Antibody mutations against the S1 domain of polyribonucleotide nucleotidyltransferase

The antibody Fv in this study covers a face of beta strands and adjoining loops on the S1 motif domain of Mycolicibacterium smegmatis polyribonucleotide nucleotidyltransferase. The surface mixes hydrophobic patches with charged side chains. All structures here are modelled, and every effect on binding is a computed judgment of the predicted interface rather than a measurement.

Target sequence: GERFLGTVVKTTDFGAFVSLLPGRDGLVHISKLGKGKRIAKVEDVVKVGDKLRVEIADIDNRGKISLVLV

Starting antibody: VH: EVQLVQSGAEVKKPGASVKVSCKASGYTFTDSAIHWVRQAPGQGLEWIGGIHLFIGRTVYRRKFQGRVTMTADTSTSTVYMELSSLRSEDTAVYYCARTDVDYPFDVWGQGTLVTVSS VL: DVQVTQSPSSLSASVGDRVTITCRSSQSLIDLFGNLELSWYLHKPGKAPQLLIYEASKRFSGVPDRFSGSGSGTDFTLTISSLQPEDFATYYCMQSLRSTATFGQGTKVEIK

This is the structural model for those sequences.
């Protein structure tokens, strides 16, 4: 549950990759970007360069980080 | 060259604990995770748990929860796995393995035989 | 918990044979990142396991092209197109969908 002010570095069909530290990214899944409202495209709500306040929700077996907006 | 070097073989009595070390070299230690996998005689590979060094988080297979502890010493780039309340069924070769975000368990230690006998 | 089951448990084959091993998962292995979290390992007695295939179909560095993997969600295969003497070993699939990992029970490939 650590919180970061991260920068969007890439958008995909399934979410936004957010840089937490150099060389360390996490994913905000599209399902978590709409605050309960369904989102057609990630690009409708965020773009590369945006700053987002995020929290680590999970880390998978390989160390891939899932994020949620806070 | 990326390497994981484990401590030597151990012989233990039931009820004791064992602590196996895994020293990493050749890469940035804190960017990865180290997981532990064992193989008992005549059995397949069994994942035990892992430690994710970026945020210091551990995860254990439920079967081992309460008996296993994984720790790290970043100054020596070494991970430790301690298994307590040993039983004969814990006799196995114990491997540490590195996980890169790109590659699961791409580098393995040489294995440590732990024998639990009366 | 995610369960994986390998088939067969063992097989006998000759050098040059095409060998196919299957792995079935109790749930889809497509993660939130869009990756198929199924990998294959080779294990010989007295040696550490070796990564062969990751993300269902991607060959790890240095792995010969006779090894291939496929799968789309719950059903996965490892194929060795022409078995070589060094390929007699036990093969394991592993799921890593979330924070844990689970190995299949293994498939022993023996010389006929």
């Amino acid at each position: 549950g650590e919180r970061f002010l991260g920068t969007v570095v890439k958008t995909t069909d399934f979410g936004a990759f957010v840089s937490l530290l150099p060389g360390r990214d996490g994913l905000v899944h599209i399902s978590k970007l709409g605050k309960g409202k369904r989102i057609a495209k990630v690009e409708d709500v965020v773009k590369v360069g945006d700053k987002l306040r995020v929290e680590i929700a999970d880390i998978d077996n390989r160390g891939k980080i899932s994020l949620v907006l806070v | 060259e990326v390497q994981l070097v484990q401590s030597g073989a151990e012989v233990k009595k039931p009820g004791a604990s064992v602590k196996v070390s895994c020293k990493a070299s050749g890469y940035t230690f804190t960017d990865s995770a180290i997981h532990w996998v064992r193989q008992a005689p005549g059995q397949g590979l069994e994942w035990i748990g892992g430690i994710h060094l970026f945020i210091g988080r551990t995860v254990y297979r439920r079967k081992f929860q309460g008996r296993v502890t994984m720790t790290a010493d970043t100054s020596t780039s070494t991970v430790y796995m301690e298994l307590s309340s040993l039983r004969s069924e814990d006799t196995a070769v114990y491997y540490c393995a590195r996980t890169d975000v790109d590659y699961p368990f791409d580098v393995w230690g040489q294995g440590t035989l732990v024998t639990v006998s009366s | 918990d995610v369960q994986v089951t390998q088939s067969p448990s063992s097989l006998s084959a000759s050098v040059g044979d095409r060998v196919t091993i299957t792995c079935r998962s109790s749930q889809s292995l497509i993660d939130l990142f869009g990756n198929l979290e199924l990998s294959w390992y080779l294990h010989k007695p007295g040696k550490a396991p070796q990564l062969l295939i990751y993300e269902a179909s991607k060959r790890f560095s240095g792995v010969p092209d006779r090894f291939s993997g496929s799968g789309s969600g719950t059903d996965f295969t490892l194929t060795i197109s022409s078995l070589q003497p060094e390929d007699f070993a036990t093969y394991y699939c592993m799921q890593s969908l979330r924070s844990t990992a689970t190995f299949g029970q293994g498939t022993k490939v023996e010389i006929k």

Numbering runs sequentially along each chain. Antibody residues are marked heavy or light, and all others belong to the target. At the start, both chains gather around the Asn61 and Arg62 loop and nearby Lys64, while heavy Phe54 and light Phe33 cover hydrophobic patches.

What happens when the starting design takes heavy Thr30 to Ile, light Asn35 to Glu and light Arg98 to Gly? Predicted affinity is about the same, so the start remains the running best. Light Glu35 forms salt bridges with Arg62 and Lys64, which the asparagine only grazes, but heavy Asp31 loses its bridge to Arg24. Light Gly98 keeps a main-chain hydrogen bond with Asn61, which needs no side chain, and heavy position 30 stays marginal.

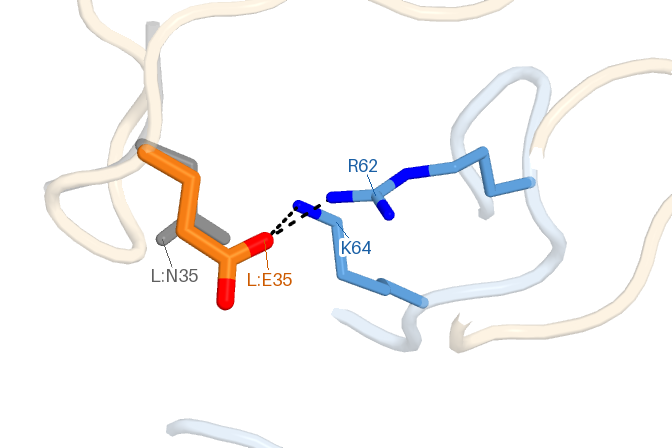
Light Asn35 to Glu, with the old side chain in gray, the new one in orange and target Arg62 and Lys64 in blue. The close-ups each come from a single predicted structure, whose polar contacts are dashed; the text counts only contacts that most of the models share.

How does light Asn35 to Glu fare alongside heavy Val101 to Trp and heavy Phe105 to Gly? The design ties with the running best in silico and is set aside. The glutamate's salt bridges reappear, and the bulky tryptophan adds Asp25 and Gly63 to the valine's partners, Arg62 and Lys64. The glycine gives up a faint contact with Asn61. Extra contacts need not bring a net gain.

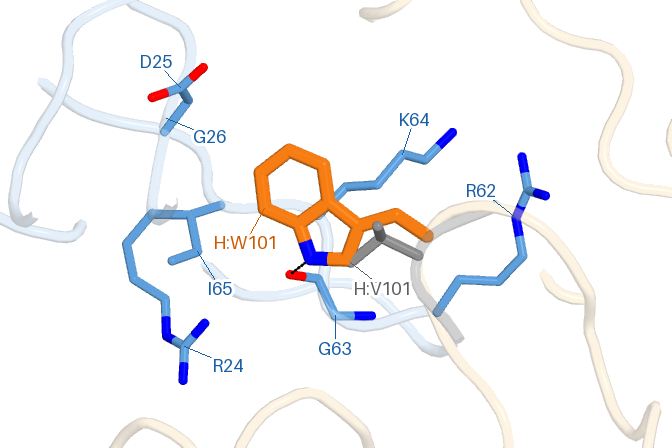
Heavy Val101 to Trp, with target residues including Asp25, Arg62, Gly63 and Lys64.

What does heavy Phe54 to Asp do alone? Predicted affinity hardly moves, and the phenylalanine stays. Its ring lies against Leu21, Arg24 and Ile65, whereas the aspartate offers a backbone hydrogen bond to Arg24, and heavy Asp31 loses its salt bridge. Heavy Ile55 now meets Arg24 and heavy Arg57 meets Ile56, which may compensate.

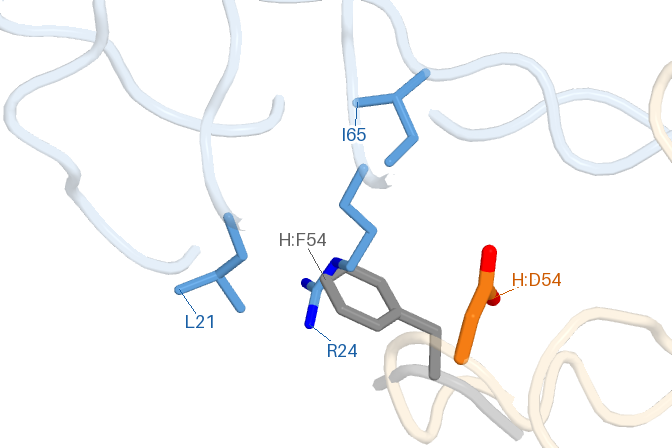
Heavy Phe54 to Asp, beside target Leu21, Arg24 and Ile65.

What follows from heavy Asp31 to Trp, heavy His52 to Ile and heavy Tyr103 to Asp? The set is predicted to destabilize the complex severely and is dropped. Beforehand, heavy Asp31 pairs with Arg24, heavy His52 rests against Ile59 and Asn61, and heavy Tyr103 brushes Arg62. The mutant cannot be placed reliably on the target, so its contacts are unknown. Losing a charge pair while reshaping nearby packing may be too much, but no single mutation can be blamed.

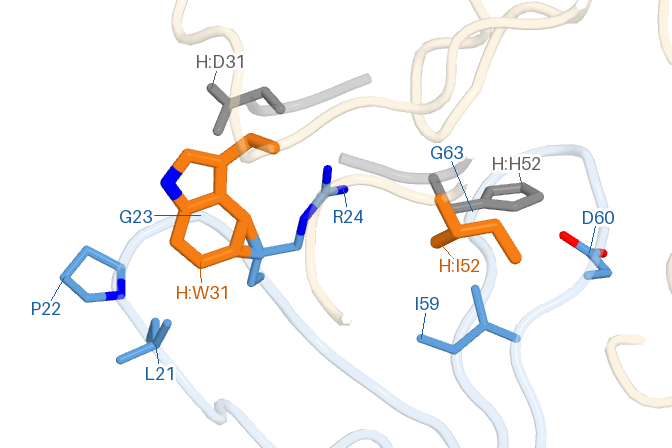
Heavy Asp31 to Trp and heavy His52 to Ile, with target residues including Leu21, Arg24 and Ile59.

What is the effect of light Leu32 to Asp? Predicted affinity increases, and this design becomes the running best. Both side chains lie against His29, so the contacts alone do not explain the gain. A polar carboxylate may suit the histidine and surrounding water better than leucine does.

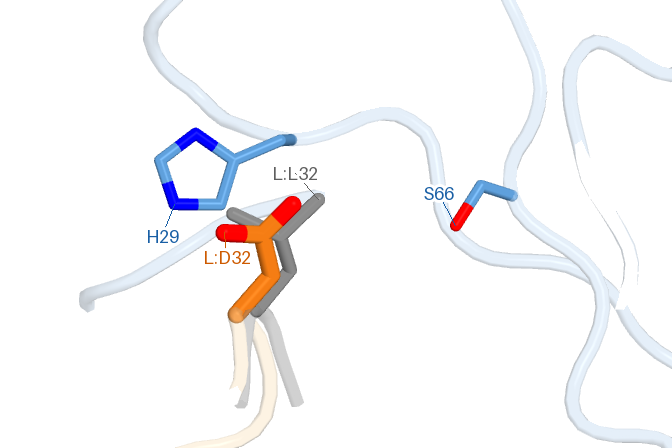
Light Leu32 to Asp, near target His29 and Ser66.

What comes of heavy Tyr103 to His, light Gly34 to Asn and light Asn35 to Leu? The design outperforms the running best in silico by a wide margin, and all three mutations are carried forward. Light Asn34 reaches Phe14, where glycine has no lasting contact. Light Leu35 trades the asparagine's hydrogen bond to Lys64 for packing, plausibly along the lysine's hydrocarbon stem. Heavy position 103 only skims Arg62 either way. The light chain contacts offer the likelier explanation, although the trial does not separate the mutations.

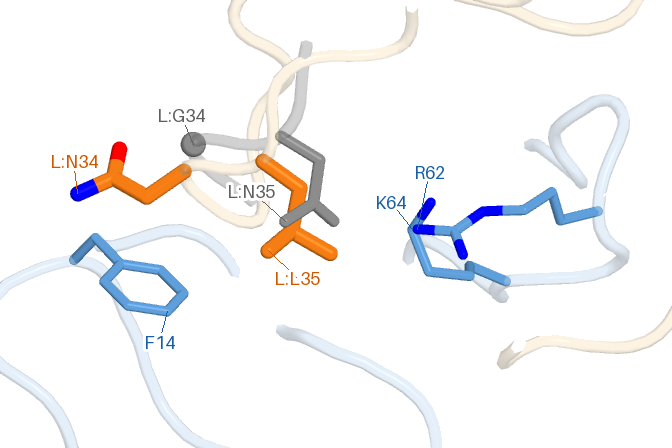
Light Asn35 to Leu and light Gly34 to Asn, with target Phe14, Arg62 and Lys64.

How about heavy Asp100 to Thr, heavy Asp102 to Glu and light Ser96 to Asp? Predicted affinity stays level, and none is kept. Light Asp96 touches Arg62 as well as the serine's partner, Asn61. Heavy Glu102 retains the backbone hydrogen bond to Arg62, and heavy position 100 remains peripheral. Elsewhere, heavy Arg57 gains a salt bridge with Glu2 while heavy Asp31 loses its own, so gains and losses may cancel.

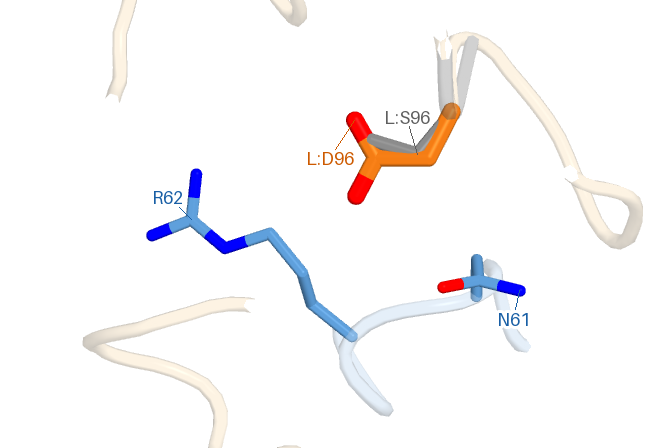
Light Ser96 to Asp, beside target Asn61 and Arg62.

And light Ser96 to Asp by itself? It makes no clear difference to predicted affinity, so the serine stays. The aspartate again reaches Arg62, but forms no salt bridge. Light Glu55 stops packing against that arginine, and heavy His35 and heavy His52 also lose some packing. Another acid may add little where Arg62 already has acidic partners.

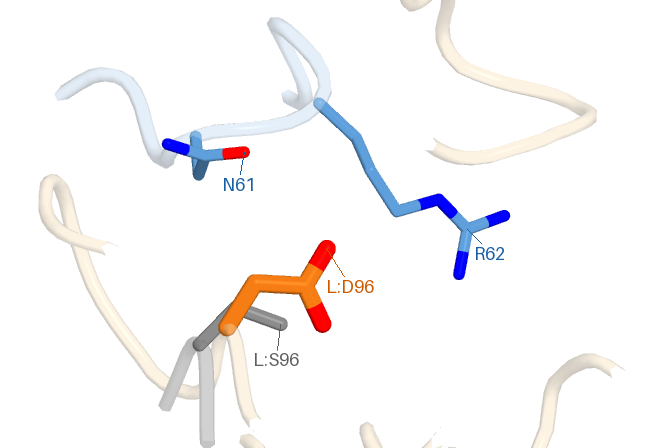
Target Asn61 and Arg62 around the light Ser96 to Asp mutation.

What do heavy Thr30 to Ile, heavy His52 to Val and heavy Asp100 to Thr do together? The design performs much like the running best in silico and is not adopted. The small valine only grazes Ile59 and Asn61, where histidine sits snugly, and the other two positions remain at the fringe. Heavy Phe54 picks up Ile59 and heavy Arg57 bridges to Asp58, perhaps offsetting the loss.

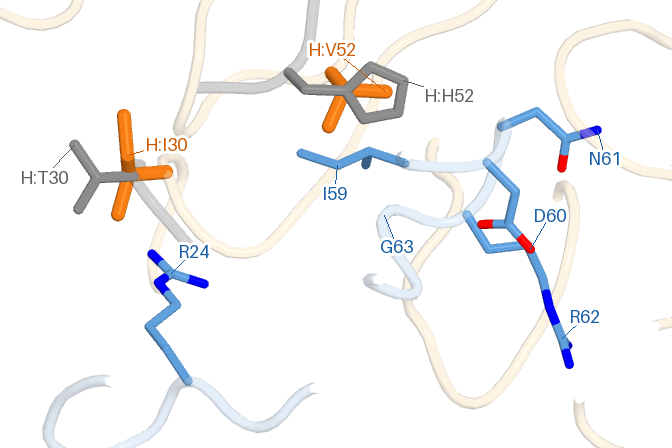
Heavy His52 to Val and heavy Thr30 to Ile, with target residues including Arg24, Ile59 and Asn61.

Where do heavy His52 to Phe, heavy Asp100 to Thr and light Asp32 to Leu lead? Predicted affinity is lower, and the running best stands. Heavy Phe52 keeps Asn61 but exchanges Ile59 for Asp60 and Gly63, while heavy Phe54 loses Ile65. Heavy Thr100 remains marginal, and light Leu32 still meets His29. Undoing the earlier favorable mutation plausibly contributes, though the new ring may too.

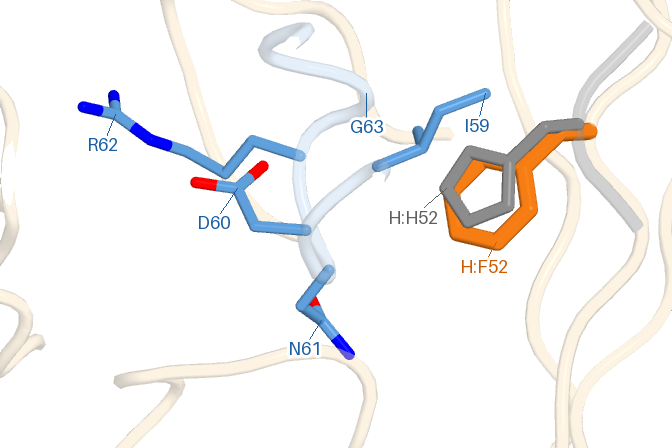
Heavy His52 to Phe, with target residues Ile59 through Gly63.

What results from heavy Phe105 to Leu, light Asp32 to Thr and light Thr100 to His? Predicted affinity is essentially unchanged, and the set is left behind. Heavy Leu105 loses the ring's contact with Asn61, light Thr32 sits more loosely by His29, and light position 100 still just brushes Asn61. Threonine may preserve a useful polarity, or new contacts from heavy Arg57 to Asp58 and Ile59 may compensate.

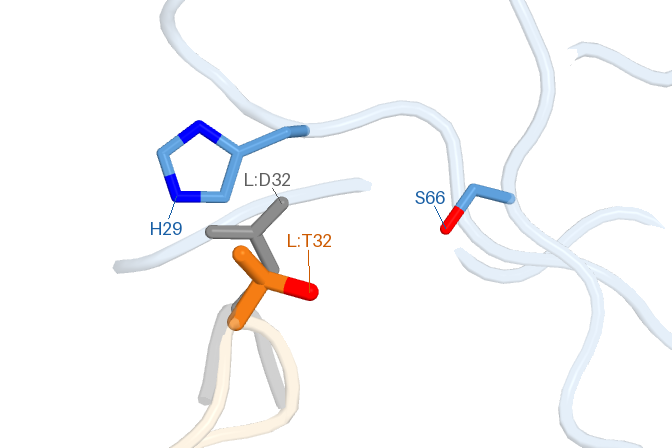
Light Asp32 to Thr, near target His29 and Ser66.

How does the complex respond to heavy His35 to Leu, heavy Arg57 to Trp and heavy Asp102 to Trp? These mutations are predicted to destabilize it and are discarded. Heavy Trp57 lies along Ile56 to Ile59, which the arginine only skims, and heavy Trp102 keeps the backbone bond to Arg62. Leucine, however, cannot replace the histidine's hydrogen bond to the Asn61 backbone. That loss is a plausible cause, though it is not tested alone.

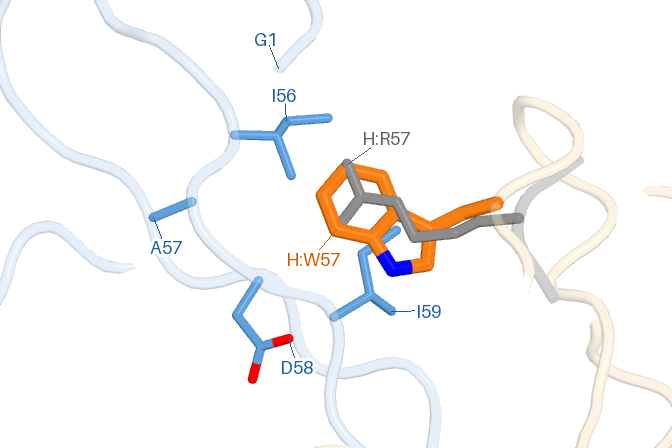
Heavy Arg57 to Trp, with target Gly1 and Ile56 through Ile59.

What about heavy Thr30 to Ile, heavy Asp100 to Thr and light Leu97 to Val? Predicted affinity is higher, and all three join the running best. The contacts do not show why. Before and after, heavy position 30 grazes Arg24, heavy position 100 grazes Arg62, and light position 97 has no persistent target partner, while heavy His35 loses some packing against Asn61. An effect on loop shape is possible.

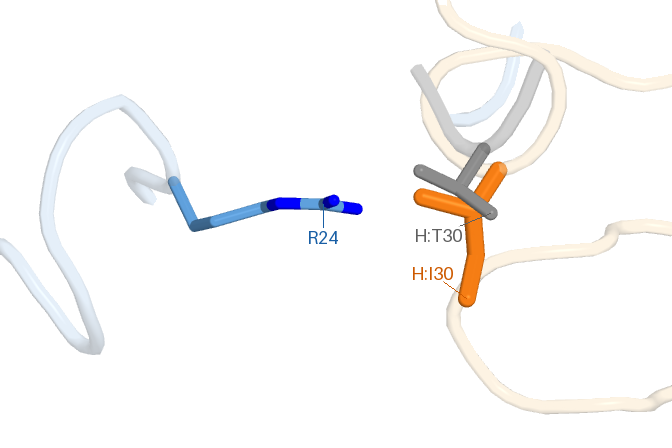
Heavy Thr30 to Ile, beside target Arg24.

What does heavy Arg57 to Lys bring? Predicted affinity holds about steady, so the arginine is retained. Lysine settles against Ile59 in place of the arginine's glancing contacts along that strand. Keeping a flexible positive side chain at the edge probably changes little.

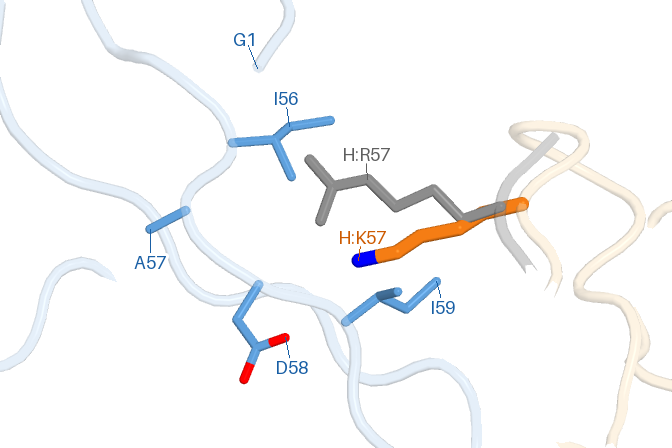
Heavy Arg57 to Lys, with target Gly1 and Ile56 through Ile59.

The best design overall carries heavy Thr30 to Ile, heavy Asp100 to Thr, heavy Tyr103 to His, light Leu32 to Asp, light Gly34 to Asn, light Asn35 to Leu and light Leu97 to Val. Its predicted affinity is far higher than that of the start, and its interface is modelled with confidence.

Final antibody: VH: EVQLVQSGAEVKKPGASVKVSCKASGYTFIDSAIHWVRQAPGQGLEWIGGIHLFIGRTVYRRKFQGRVTMTADTSTSTVYMELSSLRSEDTAVYYCARTTVDHPFDVWGQGTLVTVSS VL: DVQVTQSPSSLSASVGDRVTITCRSSQSLIDDFNLLELSWYLHKPGKAPQLLIYEASKRFSGVPDRFSGSGSGTDFTLTISSLQPEDFATYYCMQSVRSTATFGQGTKVEIK

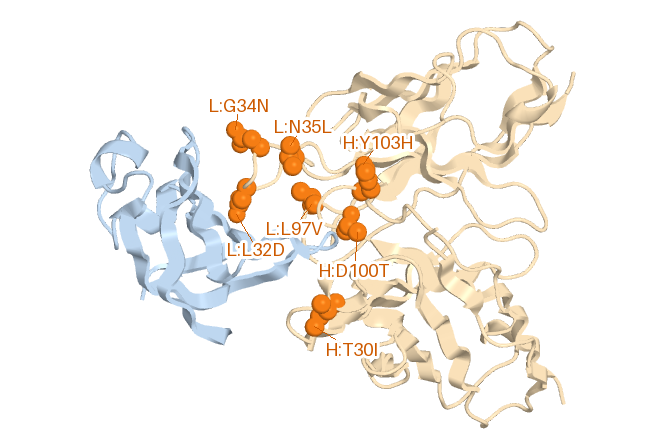
The whole final complex, with the target in pale blue, the antibody in pale orange and side chains that differ from the start as orange spheres.

What does this target want from a binder? The predictions favor enclosing the Asn61 and Arg62 loop with hydrogen bonds from heavy His35 and from the backbones of heavy Val101, heavy Asp102 and light Arg98. Acids meet the target's positive charges: light Glu37 and light Glu55 at Arg62, light Asp31 and light Glu37 at Lys64, and heavy Asp31 at Arg24. Light Phe33 covers Phe17 and Leu27, heavy His52 and heavy Ile55 cover Ile59, and heavy Phe54 covers Leu21 and Ile65, although aspartate is tolerated in its place.

The clearest predicted gains involve the first light chain binding loop, with aspartate beside His29 and, as part of a group of mutations, asparagine against Phe14 and leucine against Lys64. The predictions disfavor the combinations that remove the heavy His35 hydrogen bond, replace heavy Asp31 and heavy His52 with hydrophobic residues together, or pair heavy Phe52 with light Leu32. They give no sign that simply adding acids or bulk around Arg62 helps.